Q: A tyrosine sits on one strand of the target, a HicB-like antitoxin domain protein from Companilactobacillus mishanensis, facing a nanobody's loops.

The target sequence is MKAVYPVTMIKCDRDYSPYYINIPDFDFSFHAENIVDAMETARQNICKRIMKLNREGKVIPKSNSIIPTTYQSDIITLIDIDTDKYLNLPEKKRFKVMF

The starting nanobody is QVQLQESGGGLVQAGGSLTLSCAVSGLTGRIVAMGWFRQAPGKEREFVAAINSLSGRTYYTDSVKGRFTISRDNAKNTVFLQMNSLKPEDTAVYYCAAMLPRDNPDLRRLGEYNYWGQGTQVTVSS

Predicted structure:
């Protein structure tokens, strides 16, 4: 399954993992070291949640390329995902995203 | 020092409406959520409504869905609670709360909020 979802990022005042990422369609937030790590972690978390919803027979949020004007953040971007590629990621990356 | 100030409480008849507001001052960091909680006499403080400050997504306890609406002024750290079709069981002290960034926050859980207002009384007469 291939899809896109908006994510928001802010830079927090702390010494480590200063980026705070929010994924509105999945109601999920986490901290990251840098923007590249944030984007990669977002892909893994979105894919994991899609796979869980699918196993449970629940509705998966539709692919969403629209960024509402209500979003307030330092960085707003679209994250592309492919659930087939998620299954091929190294095991430690999948567990890191689970935290 | 960060301060949350609630306003808009008062006495209203059942079926009436009130609008609460909460303004945050003294903030040096980012707020990622704001919420409303309430405490009736002799009861524990309970979740009412919350808003994700980054996305605008809203959350409500079941007993207020369709009657209460939370909103935020995007330019200011101010949150509103529009309360319609008020019932005597809505009588409580209403508290505003604000949350700093945290991983996988539960906006319904009072223990995850960092800053609290002093509360405003809402009294709904039958």
């Amino acid at each position: 399954m291939k899809a896109v979802y908006p994510v928001t990022m802010i830079k927090c005042d702390r010494d480590y993992s200063p980026y705070y990422i929010n994924i509105p369609d999945f109601d999920f937030s986490f901290h990251a070291e840098n923007i590249v790590d944030a984007m990669e972690t977002a892909r893994q978390n979105i894919c994991k949640r899609i796979m869980k919803l699918n196993r449970e027979g629940k509705v998966i949020p539709k692919s969403n390329s629209i960024i509402p004007t209500t979003y307030q953040s330092d960085i707003i971007t679209l994250i592309d995902i492919d659930t087939d590629k998620y299954l091929n990621l190294p095991e430690k990356k999948r567990f890191k995203v689970m935290f | 020092q960060v301060q949350l100030q609630e306003s808009g409480g008062g006495l209203v008849q059942a079926g009436g409406s009130l609008t609460l507001s909460c303004a945050v001052s003294g903030l040096t960091g980012r707020i990622v959520a704001m919420g409303w909680f309430r405490q009736a006499p002799g009861k524990e403080r309970e979740f009412v409504a919350a808003i994700n400050s980054l996305s605008g997504r809203t959350y409500y306890t079941d007993s207020v869905k369709g009657r209460f609406t939370i909103s935020r002024d995007n330019a200011k750290n101010t949150v509103f609670l529009q309360m319609n079709s008020l019932k005597p069981e809505d009588t409580a002290v209403y508290y505003c709360a604000a949350m700093l960034p945290r991983d996988n926050p539960d906006l319904r859980r009072l223990g995850e909020y960092n800053y609290w207002g002093q509360g405003t009384q809402v009294t709904v007469s039958s």

How should I read what follows?

A: That tyrosine is target Y20. Numbering is sequential along each chain, without an antibody scheme. All structures and outcomes are computed, not measured.

Q: In CDR2, binder S55 rests on target P24 and Y71 and hydrogen-bonds through the backbone to T70. After S55→D, does the binder bind more or less avidly?

A: More avidly, the prediction says, so this becomes the running best. D55 loses the T70 bond but gains one to target N22. Binder R57 forms a salt bridge with target D27, which binder Y59 releases. The aspartate may help position that arginine.

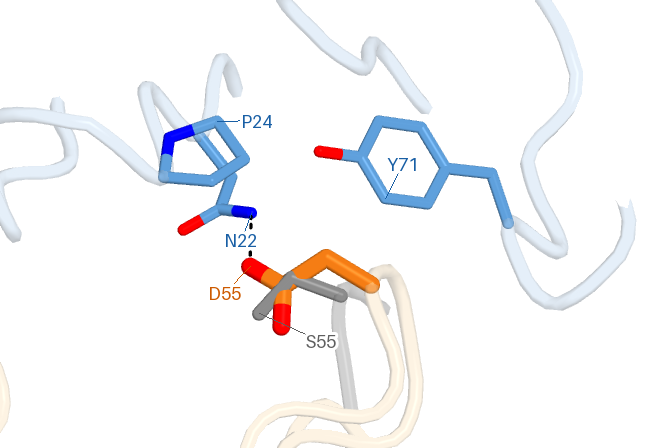
S55→D near target N22, P24 and Y71, with the old side chain gray, the new one orange and target residues blue. Only one of the repeated predictions is pictured each time, with dashes for its possible hydrogen bonds; some don't hold up in repeat predictions, and the text doesn't count them.

Q: Binder V32 in CDR1 touches target Y20, and R102 in CDR3 makes a backbone hydrogen bond to it. What happens with V32→E and R102→F?

A: Predicted binding falls sharply, and no reliable pose emerges. A charge against the tyrosine ring could be costly, but the mutations cannot be separated.

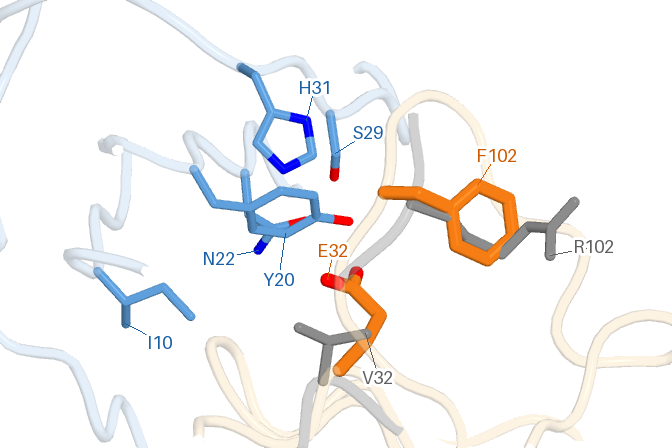
V32→E and R102→F, laid onto the earlier pose, near target I10, Y20, N22, S29 and H31.

Q: In CDR3, P101 lies against target C12 and Y20, while P105 grazes Y20 and S29. Do P101→M and P105→M improve complementarity?

A: No, modelled binding worsens greatly, and the placement is uncertain. Losing two prolines may loosen the loop.

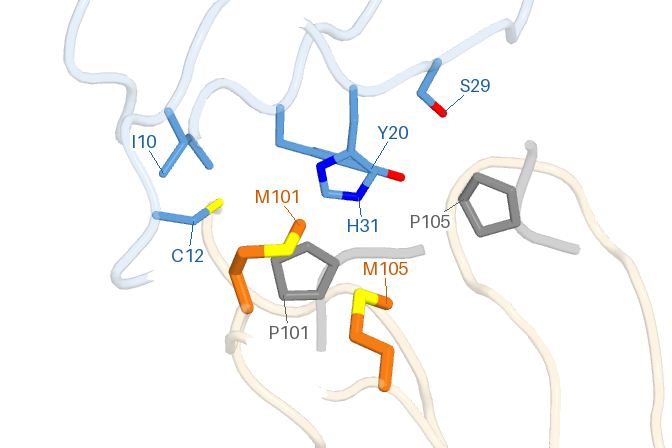
P101→M and P105→M near target I10, C12, Y20, S29 and H31.

Q: Binder V32 touches target Y20, while L100 in CDR3 has no lasting contact. Is binding more or less avid after V32→I and L100→V?

A: More avid, by prediction, and both mutations carry forward. I32 still meets Y20, and V100 has no steady partner. Binder R30 gains a bond to target K11's backbone, and D55 one to T70. Isoleucine may fit the ring better, though neither mutation is isolated.

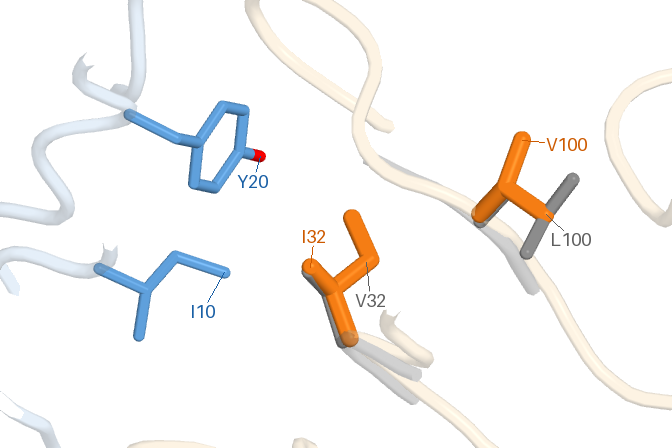
V32→I and L100→V near target I10 and Y20.

Q: CDR2's L54 nestles against target I10, Y20 and N22 and pairs backbones with Q72. What happens in the L54→V mutant?

A: Binding is expected to drop steeply. Valine keeps the backbone bond but touches target T8 in place of those three residues, and D55 loses T70. It is probably too short to span the patch.

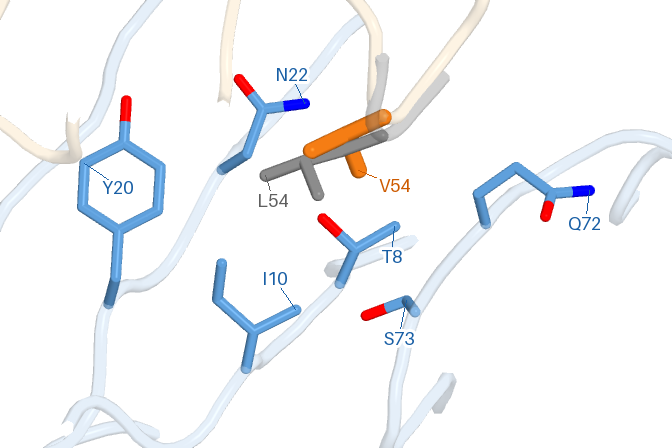
L54→V near target T8, I10, Y20, N22, Q72 and S73.

Q: CDR1's R30 touches target I10, bonds to K11's backbone and forms a salt bridge with D74. CDR2's N52 just brushes target N22. Do R30→L and N52→S improve the fit?

A: No, predicted binding is far worse, with no dependable pose. Leucine cannot make the arginine's polar links, though serine may share the blame.

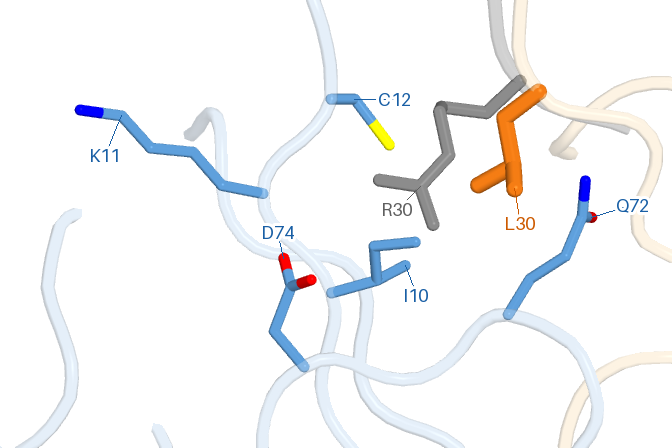
R30→L near target I10, K11, C12, Q72 and D74.

Q: Binder D55 bonds to target N22 and T70 and rests on P24 and Y71. Does D55→E bind more or less avidly?

A: Much less avidly, in the model. Glutamate keeps N22, P24 and Y71 but loses T70. Binder R57's salt bridge and R30's bond to target K11 also go, despite new CDR3 bonds to target S29. The extra carbon probably misplaces the charge.

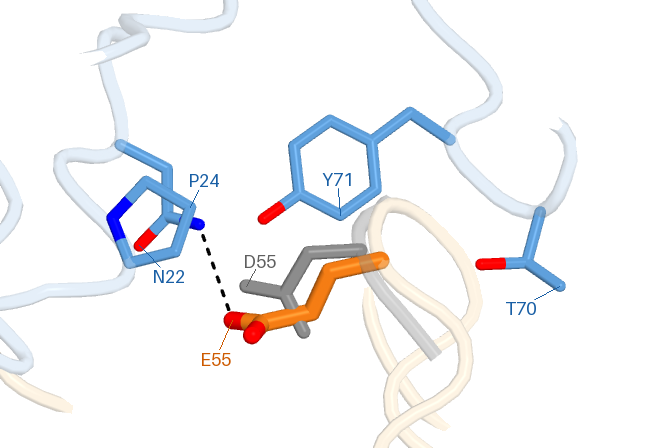
D55→E near target N22, P24, T70 and Y71.

Q: Binder P101 sits against target C12 and Y20. What happens with P101→L?

A: Predicted binding plunges, and the pose is unresolved. Leucine is also hydrophobic, so proline's compactness or its hold on the backbone likely matters.

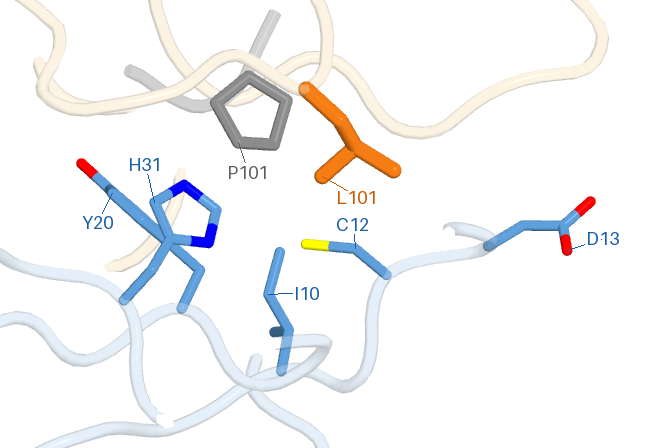
P101→L near target I10, C12, D13, Y20 and H31.

Q: CDR3's N104 touches target F28 and makes two hydrogen bonds with S29's backbone. Does N104→R improve complementarity?

A: No, computed binding worsens. Arginine keeps F28 and the backbone pairing but loses the second bond, which a short amide seems better placed to make.

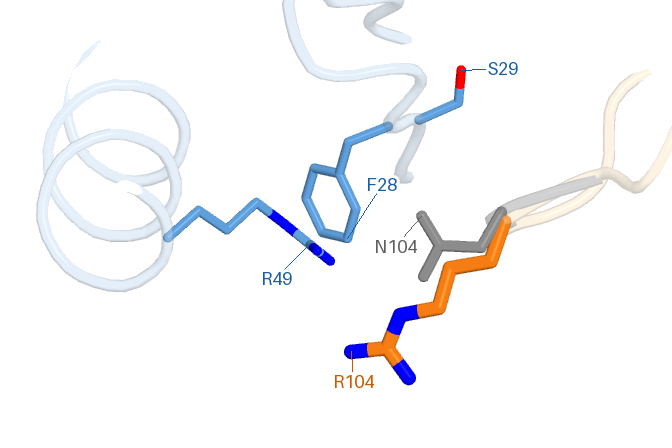
N104→R near target F28, S29 and R49.

Q: Binder D55 bonds to target N22 and T70. Nearby, R57 touches target P24, bonds to its backbone and pairs with D27. Is binding more or less avid after D55→N and R57→W?

A: Far less avid, as predicted, and the binder finds no settled position. Both charges vanish together, so either loss could be responsible.

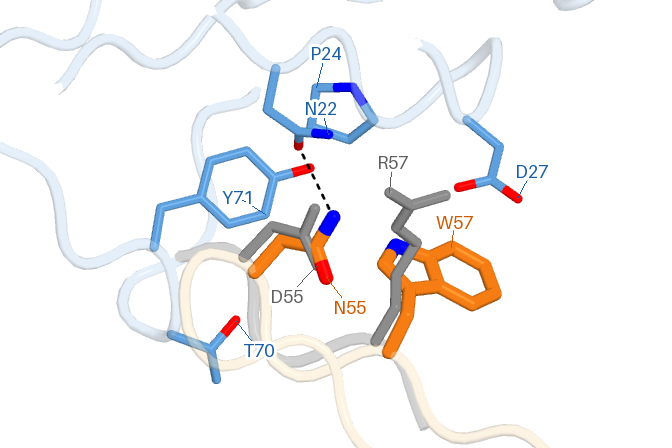
D55→N and R57→W near target N22, P24, D27, T70 and Y71.

Q: What happens with D55→N alone, at that same spot among target N22, P24, T70 and Y71?

A: Modelled binding again falls heavily, without a trustworthy pose. Asparagine is nearly aspartate's shape, which suggests the charge matters as well as the length.

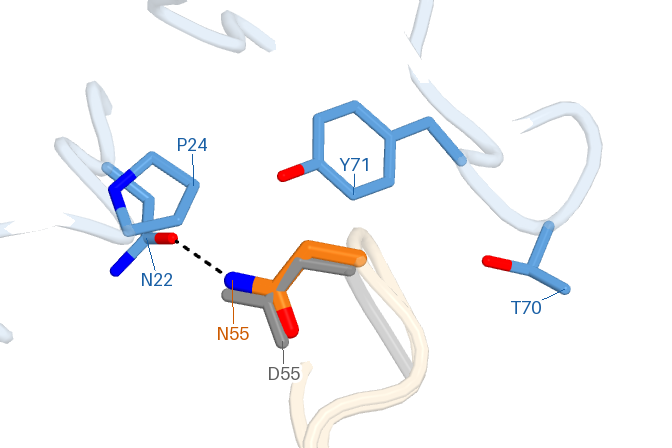
D55→N near target N22, P24, T70 and Y71.

Q: Does the reversion D55→S, replacing the side chain that bonds to target N22, improve the running best's fit?

A: No, predicted binding is much worse. Serine keeps P24, Y71 and T70 but misses N22. Binder R57 loses its salt bridge as Y59 returns to target D27, supporting the idea that aspartate organizes this corner.

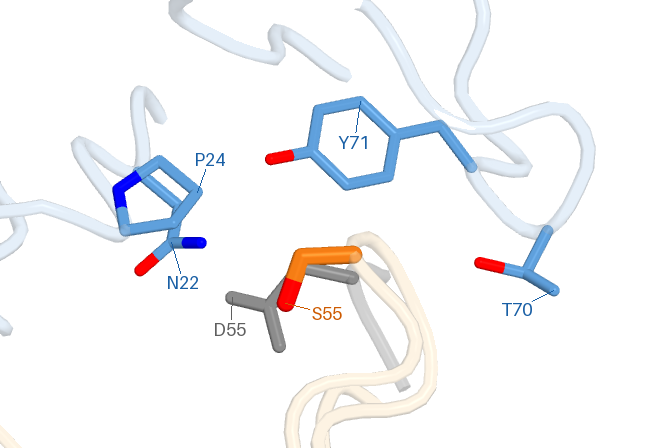
D55→S near target N22, P24, T70 and Y71.

Q: Binder R57 engages target P24 and D27. Does R57→D bind more or less avidly?

A: Far less avidly, by prediction, with no credible pose. An acid here probably repels both target D27 and the binder's own D55.

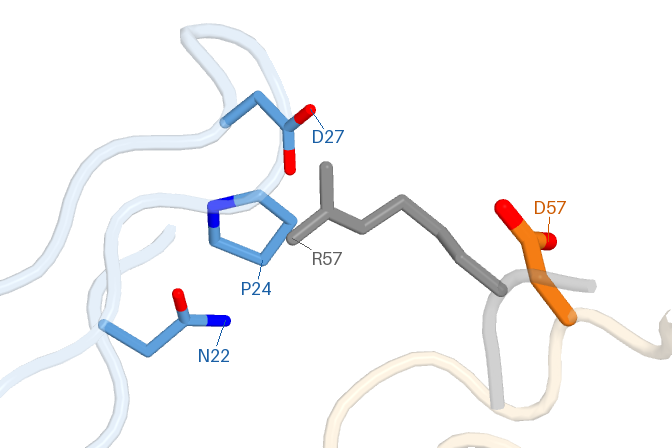
R57→D near target N22, P24 and D27.

Q: Binder L54 contacts target I10, Y20, N22 and Q72, and R102 has its backbone bond to Y20. What happens with L54→F and R102→Y?

A: Expected binding drops greatly, and the arrangement is uncertain. Either ring might crowd the area around Y20.

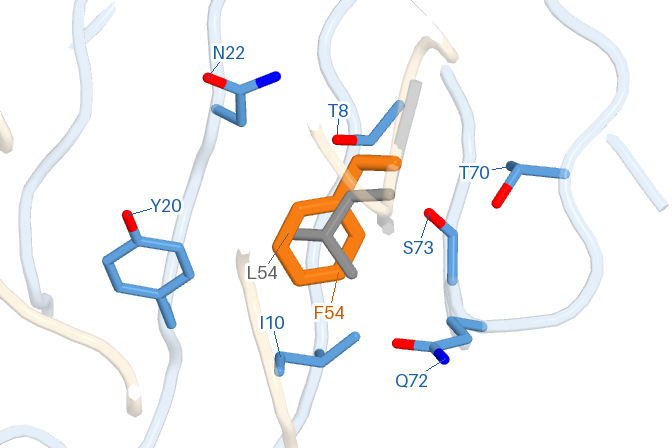
L54→F near target T8, I10, Y20, N22, T70, Q72 and S73.

Q: Binder R30 reaches target I10, K11 and D74. Does R30→V improve complementarity?

A: No, modelled binding worsens sharply. Valine keeps only I10, so the salt bridge and hydrogen bond appear to supply much of the arginine's value.

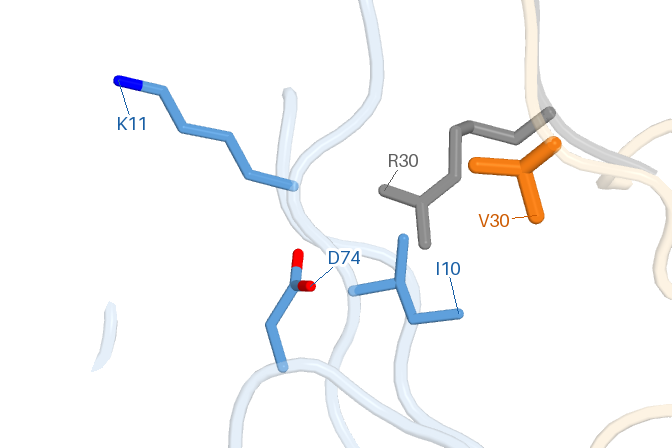
R30→V near target I10, K11 and D74.

Q: Binder R30 pairs with target D74, and D55 bonds to target N22 and T70. Is binding more or less avid after R30→E and D55→V?

A: Much less avid, the model suggests, and it cannot place the binder reliably. Glutamate would face another acid, and valine's side chain cannot hydrogen-bond. Either could suffice.

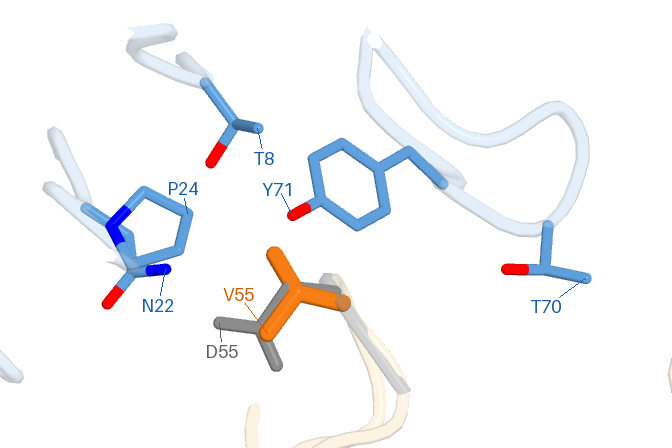
D55→V near target T8, N22, P24, T70 and Y71.

Q: Binder R102 holds target Y20 through a backbone bond. What happens with R102→G?

A: Predicted binding goes down a long way. Glycine only skims target Y20, S29 and H31. Binder D103 loses target F30, and the bonds to K11 and T70 go, although binder N52 and Y59 regain contacts. Glycine may leave the loop too flexible.

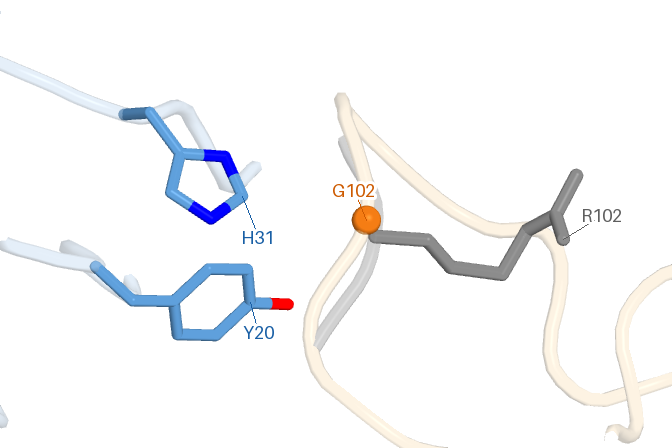
R102→G near target Y20 and H31.

Q: Does R102→I, at that same backbone link to target Y20, improve the fit?

A: Yes, predicted binding improves, and the mutation is kept. The bond remains and nothing new appears, so contacts do not explain the gain. A branched side chain may steady the loop.

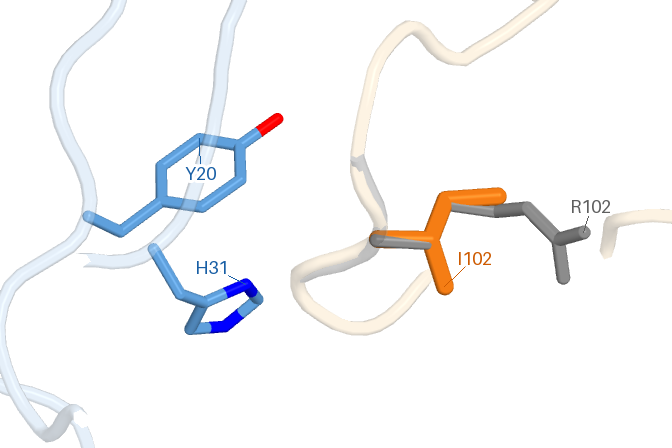
R102→I near target Y20 and H31.

Q: Which design is best overall?

A: The one combining S55→D, V32→I, L100→V and R102→I. It is predicted to bind far better than the start, with a confidently modelled interface.

Its sequence is QVQLQESGGGLVQAGGSLTLSCAVSGLTGRIIAMGWFRQAPGKEREFVAAINSLDGRTYYTDSVKGRFTISRDNAKNTVFLQMNSLKPEDTAVYYCAAMVPIDNPDLRRLGEYNYWGQGTQVTVSS

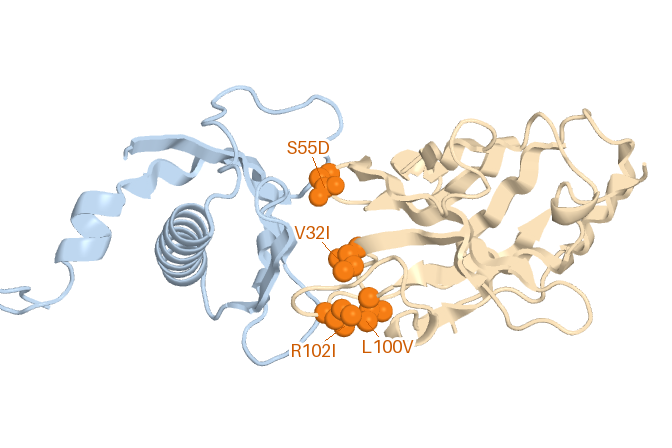
The final complex, with the target pale blue, the binder pale orange and the side chains that differ from the start as orange spheres.

Q: What does this target want from a binder?

A: The predictions favor a close hydrophobic fit around target Y20, from binder I32, L54 and P101, with I102 holding a backbone bond and needing no charge. They favor arginines at binder 30 and 57, opposite target D74 and D27, and a short acid at 55 beside target N22. In CDR3, N104's amide suits target S29's backbone, while D103, never mutated, meets target F30 and H31.

They argue against removing or reversing the charges at binder 30, 55 and 57, lengthening 55 or 104, shortening 54, replacing P101 or putting glycine at 102. Aromatics at 54, 57 and 102 and an acid at 32 also look unfavorable, but appear only in paired mutations, so that warning is weaker.